Designing a minibinder for an SRPBCC family protein

The target is an SRPBCC family protein from a Candidatus Aenigmatarchaeota archaeon.

Target sequence: MAVLEIVDDCLAPERHIFLTYTGPNPWGVAEKITNLIEPFFHVSASGTGNDIINWDVVGDQISFYSHWWVKKKFSAHSTMKVDLRIIGKQHKTTGEGYFRLRITADLVTQFSTFGFLLKPLWYLYSYFFYNRIRRRFIERCREMLHRFRDELKEHYDLKYTEIPAGAVVG

Starting binder: EVLLRVRLILDDDADSDNYIEVDFPTDIPNPPRVVVKSDEFSAEEIADFLAFALPLYDDDYYYFN

This is the structural model for those sequences.
Amino acid sequence: MAVLEIVDDCLAPERHIFLTYTGPNPWGVAEKITNLIEPFFHVSASGTGNDIINWDVVGDQISFYSHWWVKKKFSAHSTMKVDLRIIGKQHKTTGEGYFRLRITADLVTQFSTFGFLLKPLWYLYSYFFYNRIRRRFIERCREMLHRFRDELKEHYDLKYTEIPAGAVVG
Amino acid sequence: EVLLRVRLILDDDADSDNYIEVDFPTDIPNPPRVVVKSDEFSAEEIADFLAFALPLYDDDYYYFN
Repeated sequence: MAVLEIVDDCLAPERHIFLTYTGPNPWGVAEKITNLIEPFFHVSASGTGNDIINWDVVGDQISFYSHWWVKKKFSAHSTMKVDLRIIGKQHKTTGEGYFRLRITADLVTQFSTFGFLLKPLWYLYSYFFYNRIRRRFIERCREMLHRFRDELKEHYDLKYTEIPAGAVVG
Repeated sequence: EVLLRVRLILDDDADSDNYIEVDFPTDIPNPPRVVVKSDEFSAEEIADFLAFALPLYDDDYYYFN
């Protein structure tokens, strides 16, 4: 059995969404993200995870890192895969600090064959029928990520630094 | 670093070394990269795959949308 796989960057050409914040309780964003993922992306607990959490205390500072993933099927062939990562620091006592959040996403489209006898038709189906559907899913993926970004920006409106469109950090 | 990746994998293993692939890099002046990791592809099969994969890239879609 062979698999045709097409992986699109949902946020191309920028590739990343970066959000930065300096102010009180920067770690609070991790709690917000954890609570938002399932309802916002319409996934169950099996479609998401918070698989890495690092919390490093040096003197009066806490350095933190967290990673979330989301896997949402749009169709039998296409799945959105989102990656969210934060880094930051927070003072142990005052709670003042910063975070930097990076969001990336891919749309993975797969077609399986049941044999090589249908290979020419398989390519034609992928090109003529599904290409428009795949492009719509890329747009939907981009729109969902922009809306997620906007929800987080609304939550952290005070002392919030916006990153202009087209500006990419790191 | 890849805007679009197209891969034909000859088995069900995601870590398979048995595939052909075209990568379209984020840096547009760079040409697409073709990787053939299998001796099981005929020249005709490689040609059919490339004829499918290379046109999938659309500069207007990735730069202007």

All structures here come from models, and their effects on binding are predicted rather than measured.

Step 1. Pro55Arg, in the binder's helix, is expected to help. Proline had no steady contact, whereas arginine rests against target Phe128. Binder Asp60 gains a salt bridge to target Arg134, while binder Asp58 loses one to target Arg135. Longer reach and the removal of a helix-straining proline may both contribute. This becomes the working design.

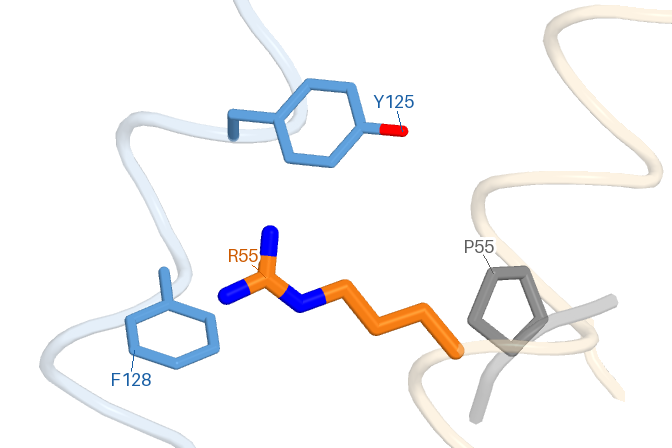
Pro55Arg near target Tyr125 and Phe128, with the old side chain gray, the new one orange and target residues blue. Here and below, any dashes link polar atoms that lie close in one sampled model; the text goes by what most predictions agree on, which may be fewer bonds.

Step 2. With Arg5Trp, Phe49Asp and Asp60Glu, the modelled interface deteriorates sharply. Previously, position 5 paired its backbone with target Val7, Phe49 leaned on target Leu124, and Asp60 formed salt bridges with target Arg134 and Arg135. The variant finds no reliable pose, so no single swap can be blamed, and all are dropped.

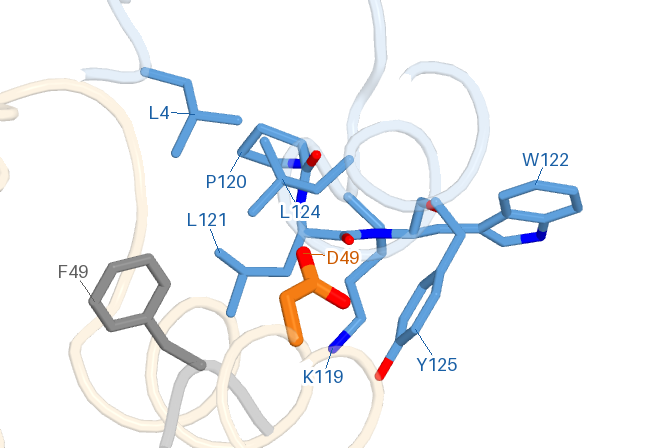
Phe49Asp, laid onto the earlier pose, amid target Leu4, Trp122, Leu124 and Tyr125.

Step 3. Glu1Val, Leu4Phe and Glu45Thr together decrease predicted affinity greatly. Valine still touches target Arg15 but cannot keep glutamate's salt bridge to it. The new Phe4 lies against target Asp8, a poor partner for a nonpolar ring, and position 45 remains marginal. Either of the first two changes might be costly. The set is discarded.

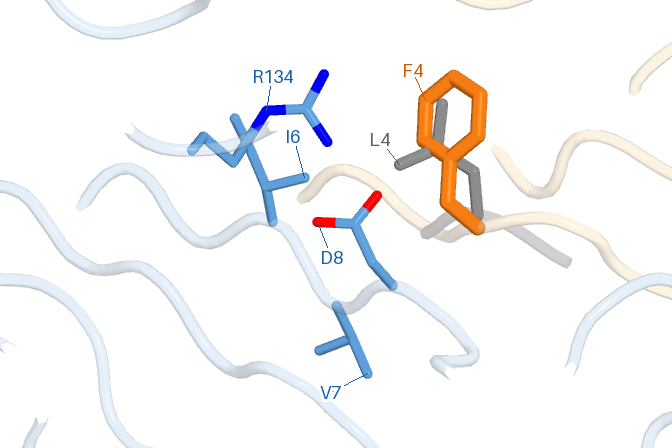
Leu4Phe beside target Ile6, Val7, Asp8 and Arg134.

Step 4. Predicted affinity increases with Val2Thr, Asp48Leu and Asp60Tyr. Position 2 only grazes target Asp9 in either form, but Leu48 settles on target Tyr123, where aspartate had little contact. Tyr60 gives up aspartate's salt bridges and its unfavorable closeness to target Asp8, instead covering target Arg135 and Ile138 and hydrogen-bonding to Glu139. Added nonpolar contact and less repulsion plausibly explain the shared gain. All three swaps enter the working design.

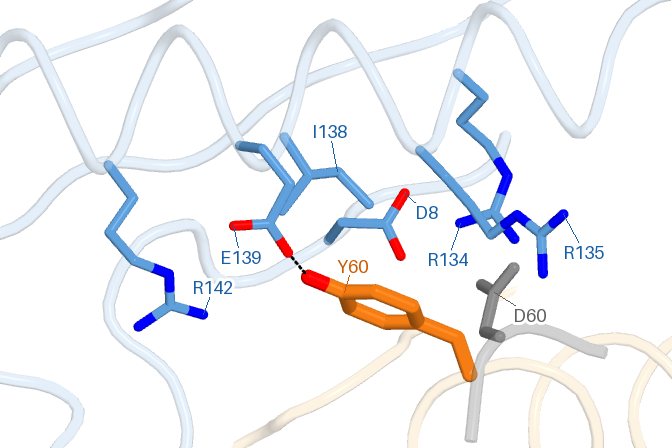
Asp60Tyr among target Asp8, Arg135, Ile138 and Glu139.

Step 5. Phe49Asp alone is expected to hurt badly. In the current pose, this helix phenylalanine only brushes target Leu4 and Tyr123. Aspartate adds a hydrogen bond to that tyrosine, but probably too little to pay for a charge in greasy surroundings. This swap may have sufficed for the loss in step 2. Phe49 stays.

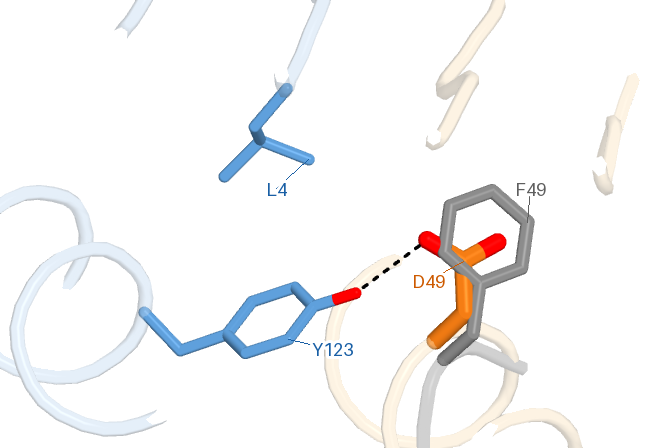
Phe49Asp next to target Leu4 and Tyr123.

Step 6. The modelled interface deteriorates with Arg5Phe, in the binder's strand. Phenylalanine keeps the backbone hydrogen bond to target Val7 and adds side-chain contact there, but the pose shifts. The backbone bond to target Asp9 passes from binder Leu3 to Thr2, suggesting that disturbed strand pairing outweighs the added packing. Arg5 is retained.

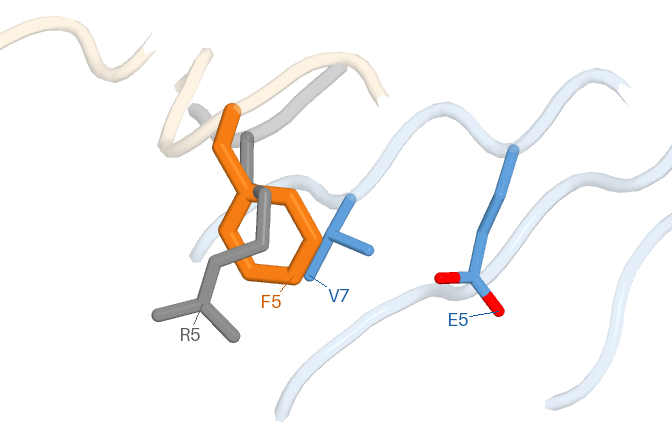
Arg5Phe beside target Glu5 and Val7.

Step 7. Tyr61Lys, in the helix, is expected to hurt. Tyrosine lay against target Asp8 and hydrogen-bonded to it; lysine finds no steady partner despite its complementary charge. Binder Tyr60 also slips off target Ile138. These losses may contribute, though the cost could also be specific to lysine. The swap is rejected.

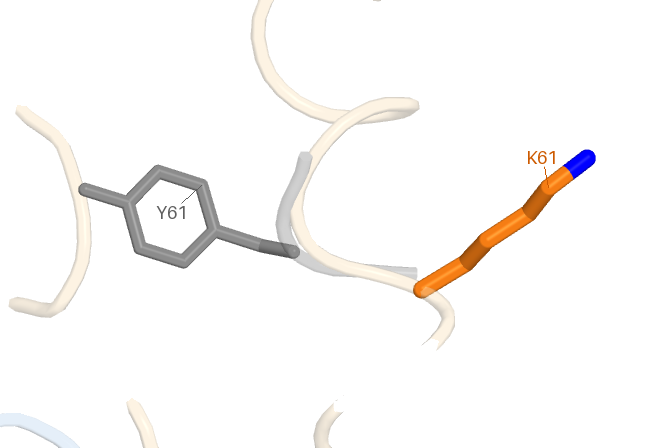
Tyr61Lys, with the old binder laid onto the new pose and no target residue close enough to draw.

Step 8. Leu3Phe with Glu45Ala brings a large decrease in predicted affinity. Phe3 preserves the strand's backbone bond to target Asp9 but loses leucine's contact with target Ala12. Alanine removes the salt bridge that the helix now makes to target Lys119. Either loss could matter, and neither swap is kept.

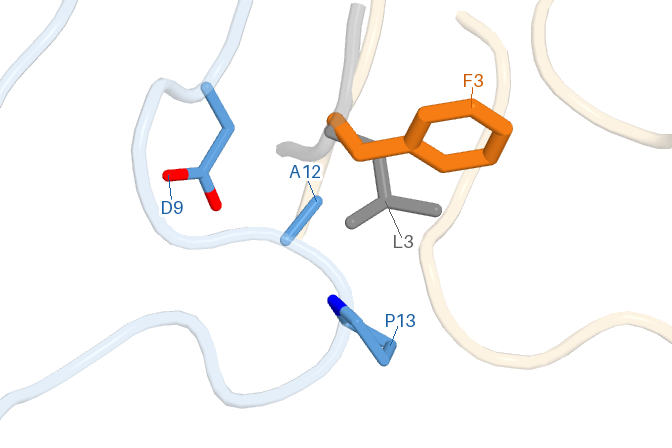
Leu3Phe near target Asp9, Ala12 and Pro13.

Step 9. Val6Phe is expected to hurt severely. Valine sits in the binder's strand, lightly touching target Leu4, Glu5 and Ile6, and with phenylalanine no dependable pose emerges. Light contact need not mean spare room: the ring may crowd the paired strands or the binder's own core. Val6 remains.

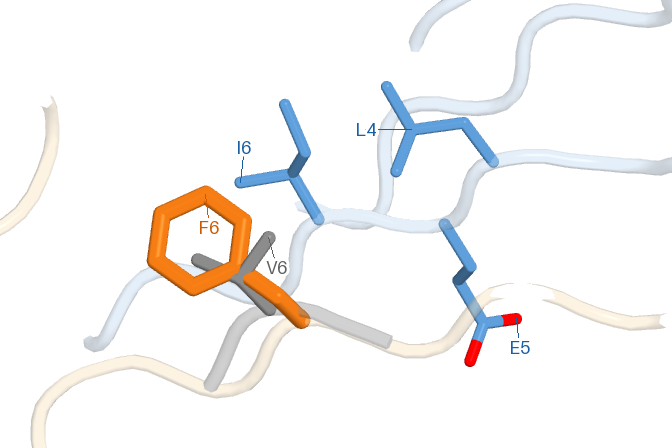
Val6Phe opposite target Leu4, Glu5 and Ile6.

Step 10. Under Leu4Phe, Leu56Gly and Phe64Tyr, the modelled interface deteriorates markedly. The new Phe4 reaches target Ile6, but glycine removes the helix leucine's packing on target Ile6 and Tyr127. Tyr64 leaves target Ala12 and Pro13 and merely skims Arg135. Lost packing and a more flexible helix are plausible causes, though the swaps cannot be separated. None is adopted.

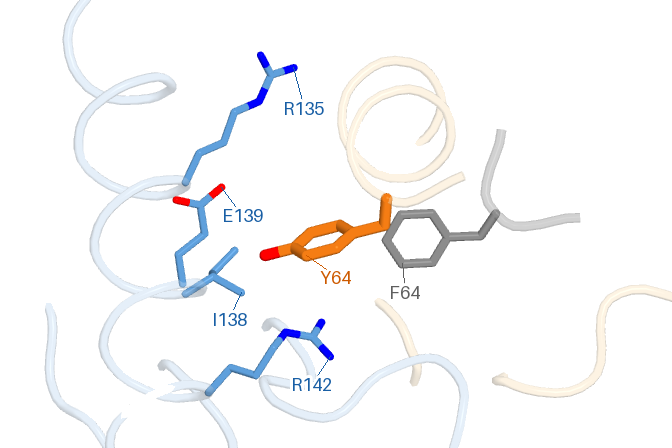
Phe64Tyr, with the old binder laid onto the new pose, near target Arg135, Ile138 and Glu139.

Step 11. On its own, Leu3Phe decreases predicted affinity steeply. Again the backbone bond to target Asp9 survives while the contact with target Ala12 disappears, so step 8 did not need Glu45Ala to fare poorly. A rigid ring may fit badly beside this target loop, though the small contact change hardly explains so large an effect. The swap is dropped.

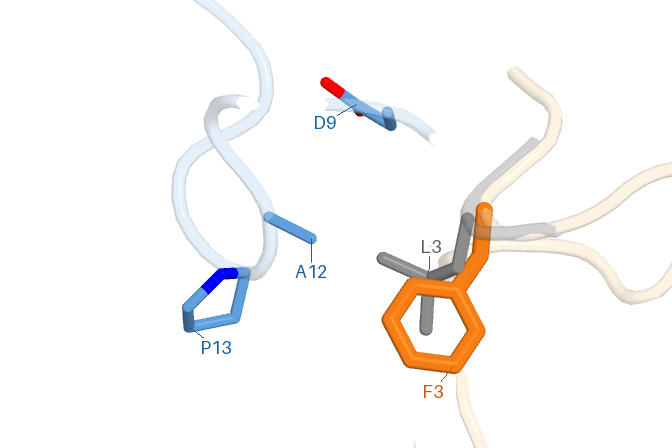
Leu3Phe alongside target Asp9, Ala12 and Pro13.

Step 12. Leu10Arg and Tyr61Ser leave predicted affinity about unchanged. Loop position 10 remains peripheral, near target Met1 and Ala2 and now Leu117. Serine loses tyrosine's hold on target Asp8, while binder Asp11 gains a backbone bond to target Met1. Compared with step 7, this suggests that the Asp8 contact is dispensable or can be offset. The working design stands.

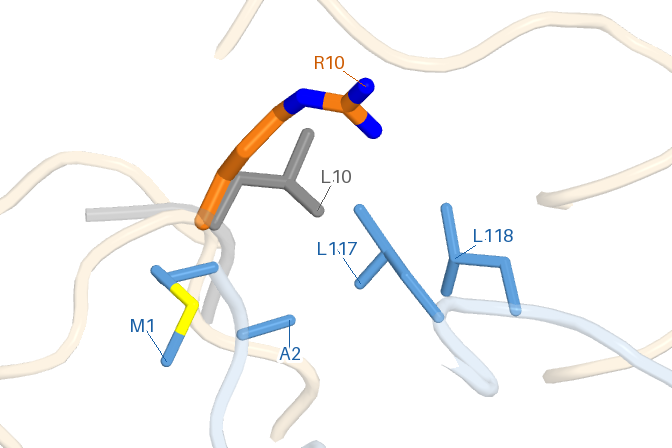
Leu10Arg near target Met1, Ala2, Leu117 and Leu118.

Step 13. A large decrease in predicted affinity follows Leu56Phe. The ring keeps leucine's contacts with target Ile6 and Tyr127 and extends to Ser126 and Arg134, while binder Glu45 loses its salt bridge to target Lys119. More contact need not mean better fit: a bulky group may unsettle the helix where leucine fits neatly. Leu56 stays.

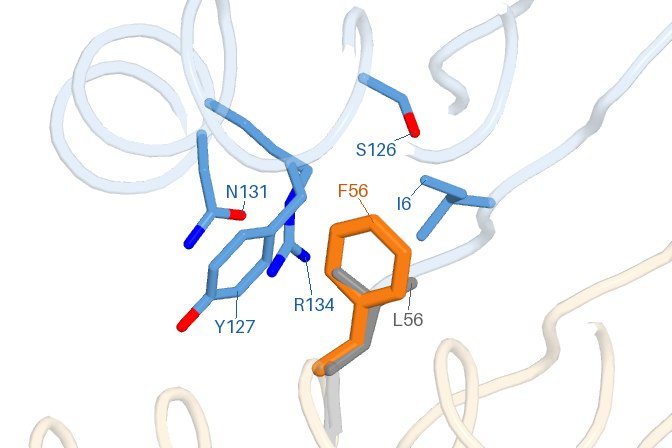
Leu56Phe among target Ile6, Ser126, Tyr127 and Arg134.

Step 14. Thr2Tyr, Ile9Val and Asp59Glu are expected to make little difference. Position 2 still only grazes target Asp9, and position 9 keeps its backbone bond to target Val3. In the helix, Glu59 preserves the salt bridge to target Arg135 and trades a hydrogen bond with target Asn131 for one with Tyr127. With the main interactions conserved and no gain, the swaps are set aside.

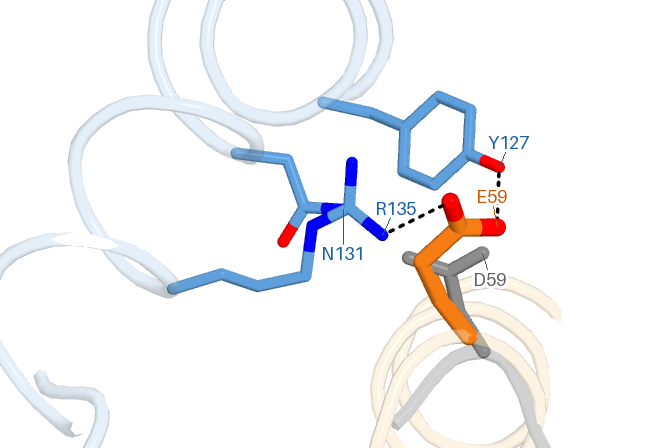
Asp59Glu beside target Tyr127, Asn131 and Arg135.

Step 15. Arg7Lys plus Phe49Leu is expected to hurt. Lysine keeps the strand's backbone bond to target Glu5 but loses arginine's salt bridge to it. Leu49 sits more firmly on target Tyr123, while binder Asp59 loses its salt bridge to target Arg135. The missing charge pairs may outweigh the packing, though neither swap is tested alone. Both are rejected.

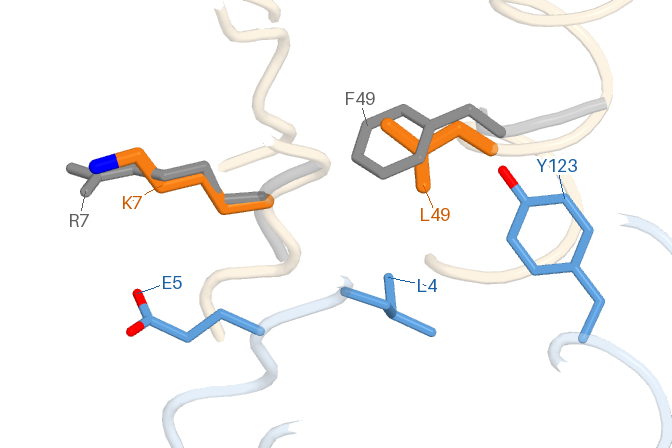
Arg7Lys and Phe49Leu with target Leu4, Glu5 and Tyr123.

Step 16. The modelled interface improves with Leu3Gln and Pro29Glu. Glutamine, flexible and polar, keeps both the backbone bond to target Asp9 and the Ala12 contact that phenylalanine lost. Loop position 29 has no steady contact before or after. Binder Glu1 and Asp59 gain hydrogen bonds to target His16 and Tyr127, respectively, so the benefit may be indirect. Both swaps join the working design.

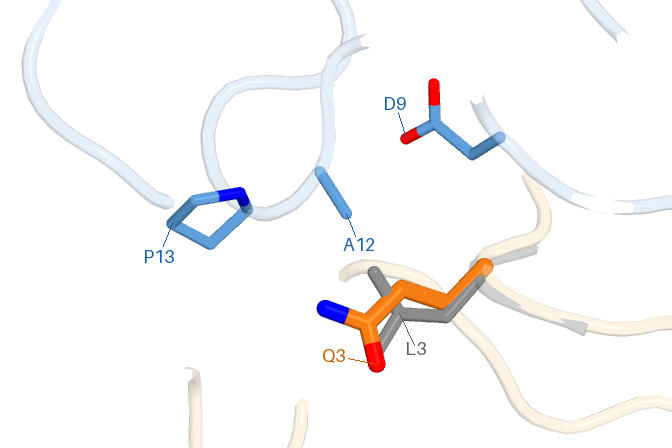
Leu3Gln near target Asp9, Ala12 and Pro13.

Step 17. Val6Phe with Phe64His causes a steep decrease in predicted affinity. Phe6 presses on target Ile6, but binder Phe52 loses contact with target Leu4 and Ile6, and binder Arg7 loses its salt bridge to target Glu5. Histidine gives up phenylalanine's contact with target Pro13. Crowding at position 6 would agree with step 9, though histidine may add to the cost. Neither is kept.

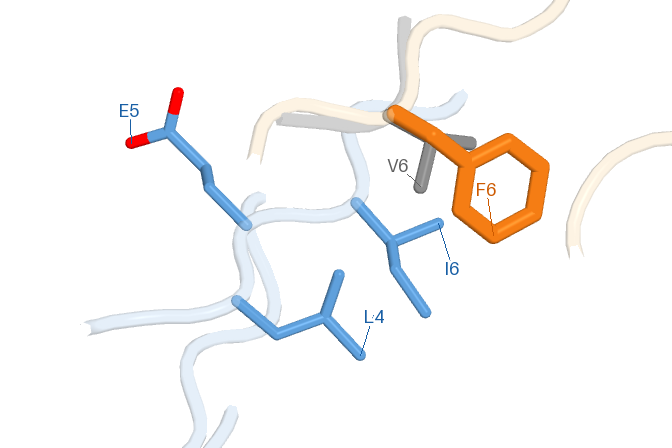
Val6Phe against target Leu4, Glu5 and Ile6.

The best design comes from step 16. It carries Val2Thr, Leu3Gln, Pro29Glu, Asp48Leu, Pro55Arg and Asp60Tyr, and its confidently modelled interface is predicted to be far better than the starting one.

Final binder: ETQLRVRLILDDDADSDNYIEVDFPTDIENPPRVVVKSDEFSAEEIALFLAFALRLYDDYYYYFN

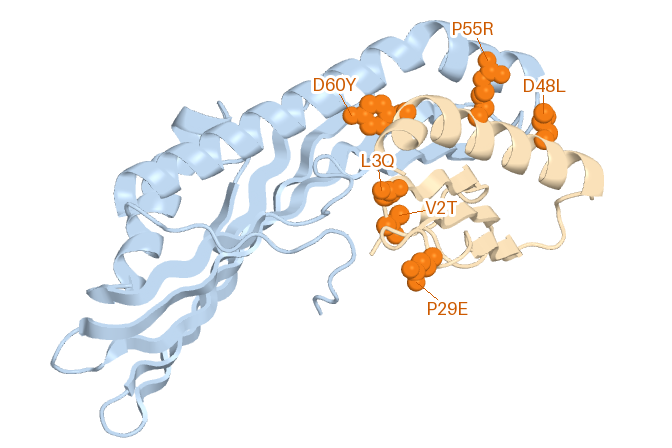
The final complex, with the target pale blue, the binder pale orange and changed side chains as orange spheres.

The predictions favor a binder that pairs a strand with the target's first strand and lays a helix alongside. Binder positions 3, 5, 7 and 9 make backbone bonds to target Asp9, Val7, Glu5 and Val3, respectively. Along this strand, the favored side chains are flexible at 3, arginine at 5 and 7, compact at 6, and nonpolar at 8, where leucine meets target Leu4, Leu118 and Trp122.

On the helix, the models favor nonpolar Leu48, Phe49, Phe52 and Leu56 around target Leu4, Ile6, Tyr123 and Tyr127. Binder Arg55 and Asp59 end up hydrogen-bonded to target Tyr127, while Tyr60 supplies a ring for target Arg135 and Ile138 and a hydroxyl for Glu139. The predictions argue against phenylalanine at binder positions 3, 5, 6 and 56, aspartate at 49, proline at 55 and lysine at 61. Extra contact is not expected to help when it disturbs the strand pairing or the seating of the helix.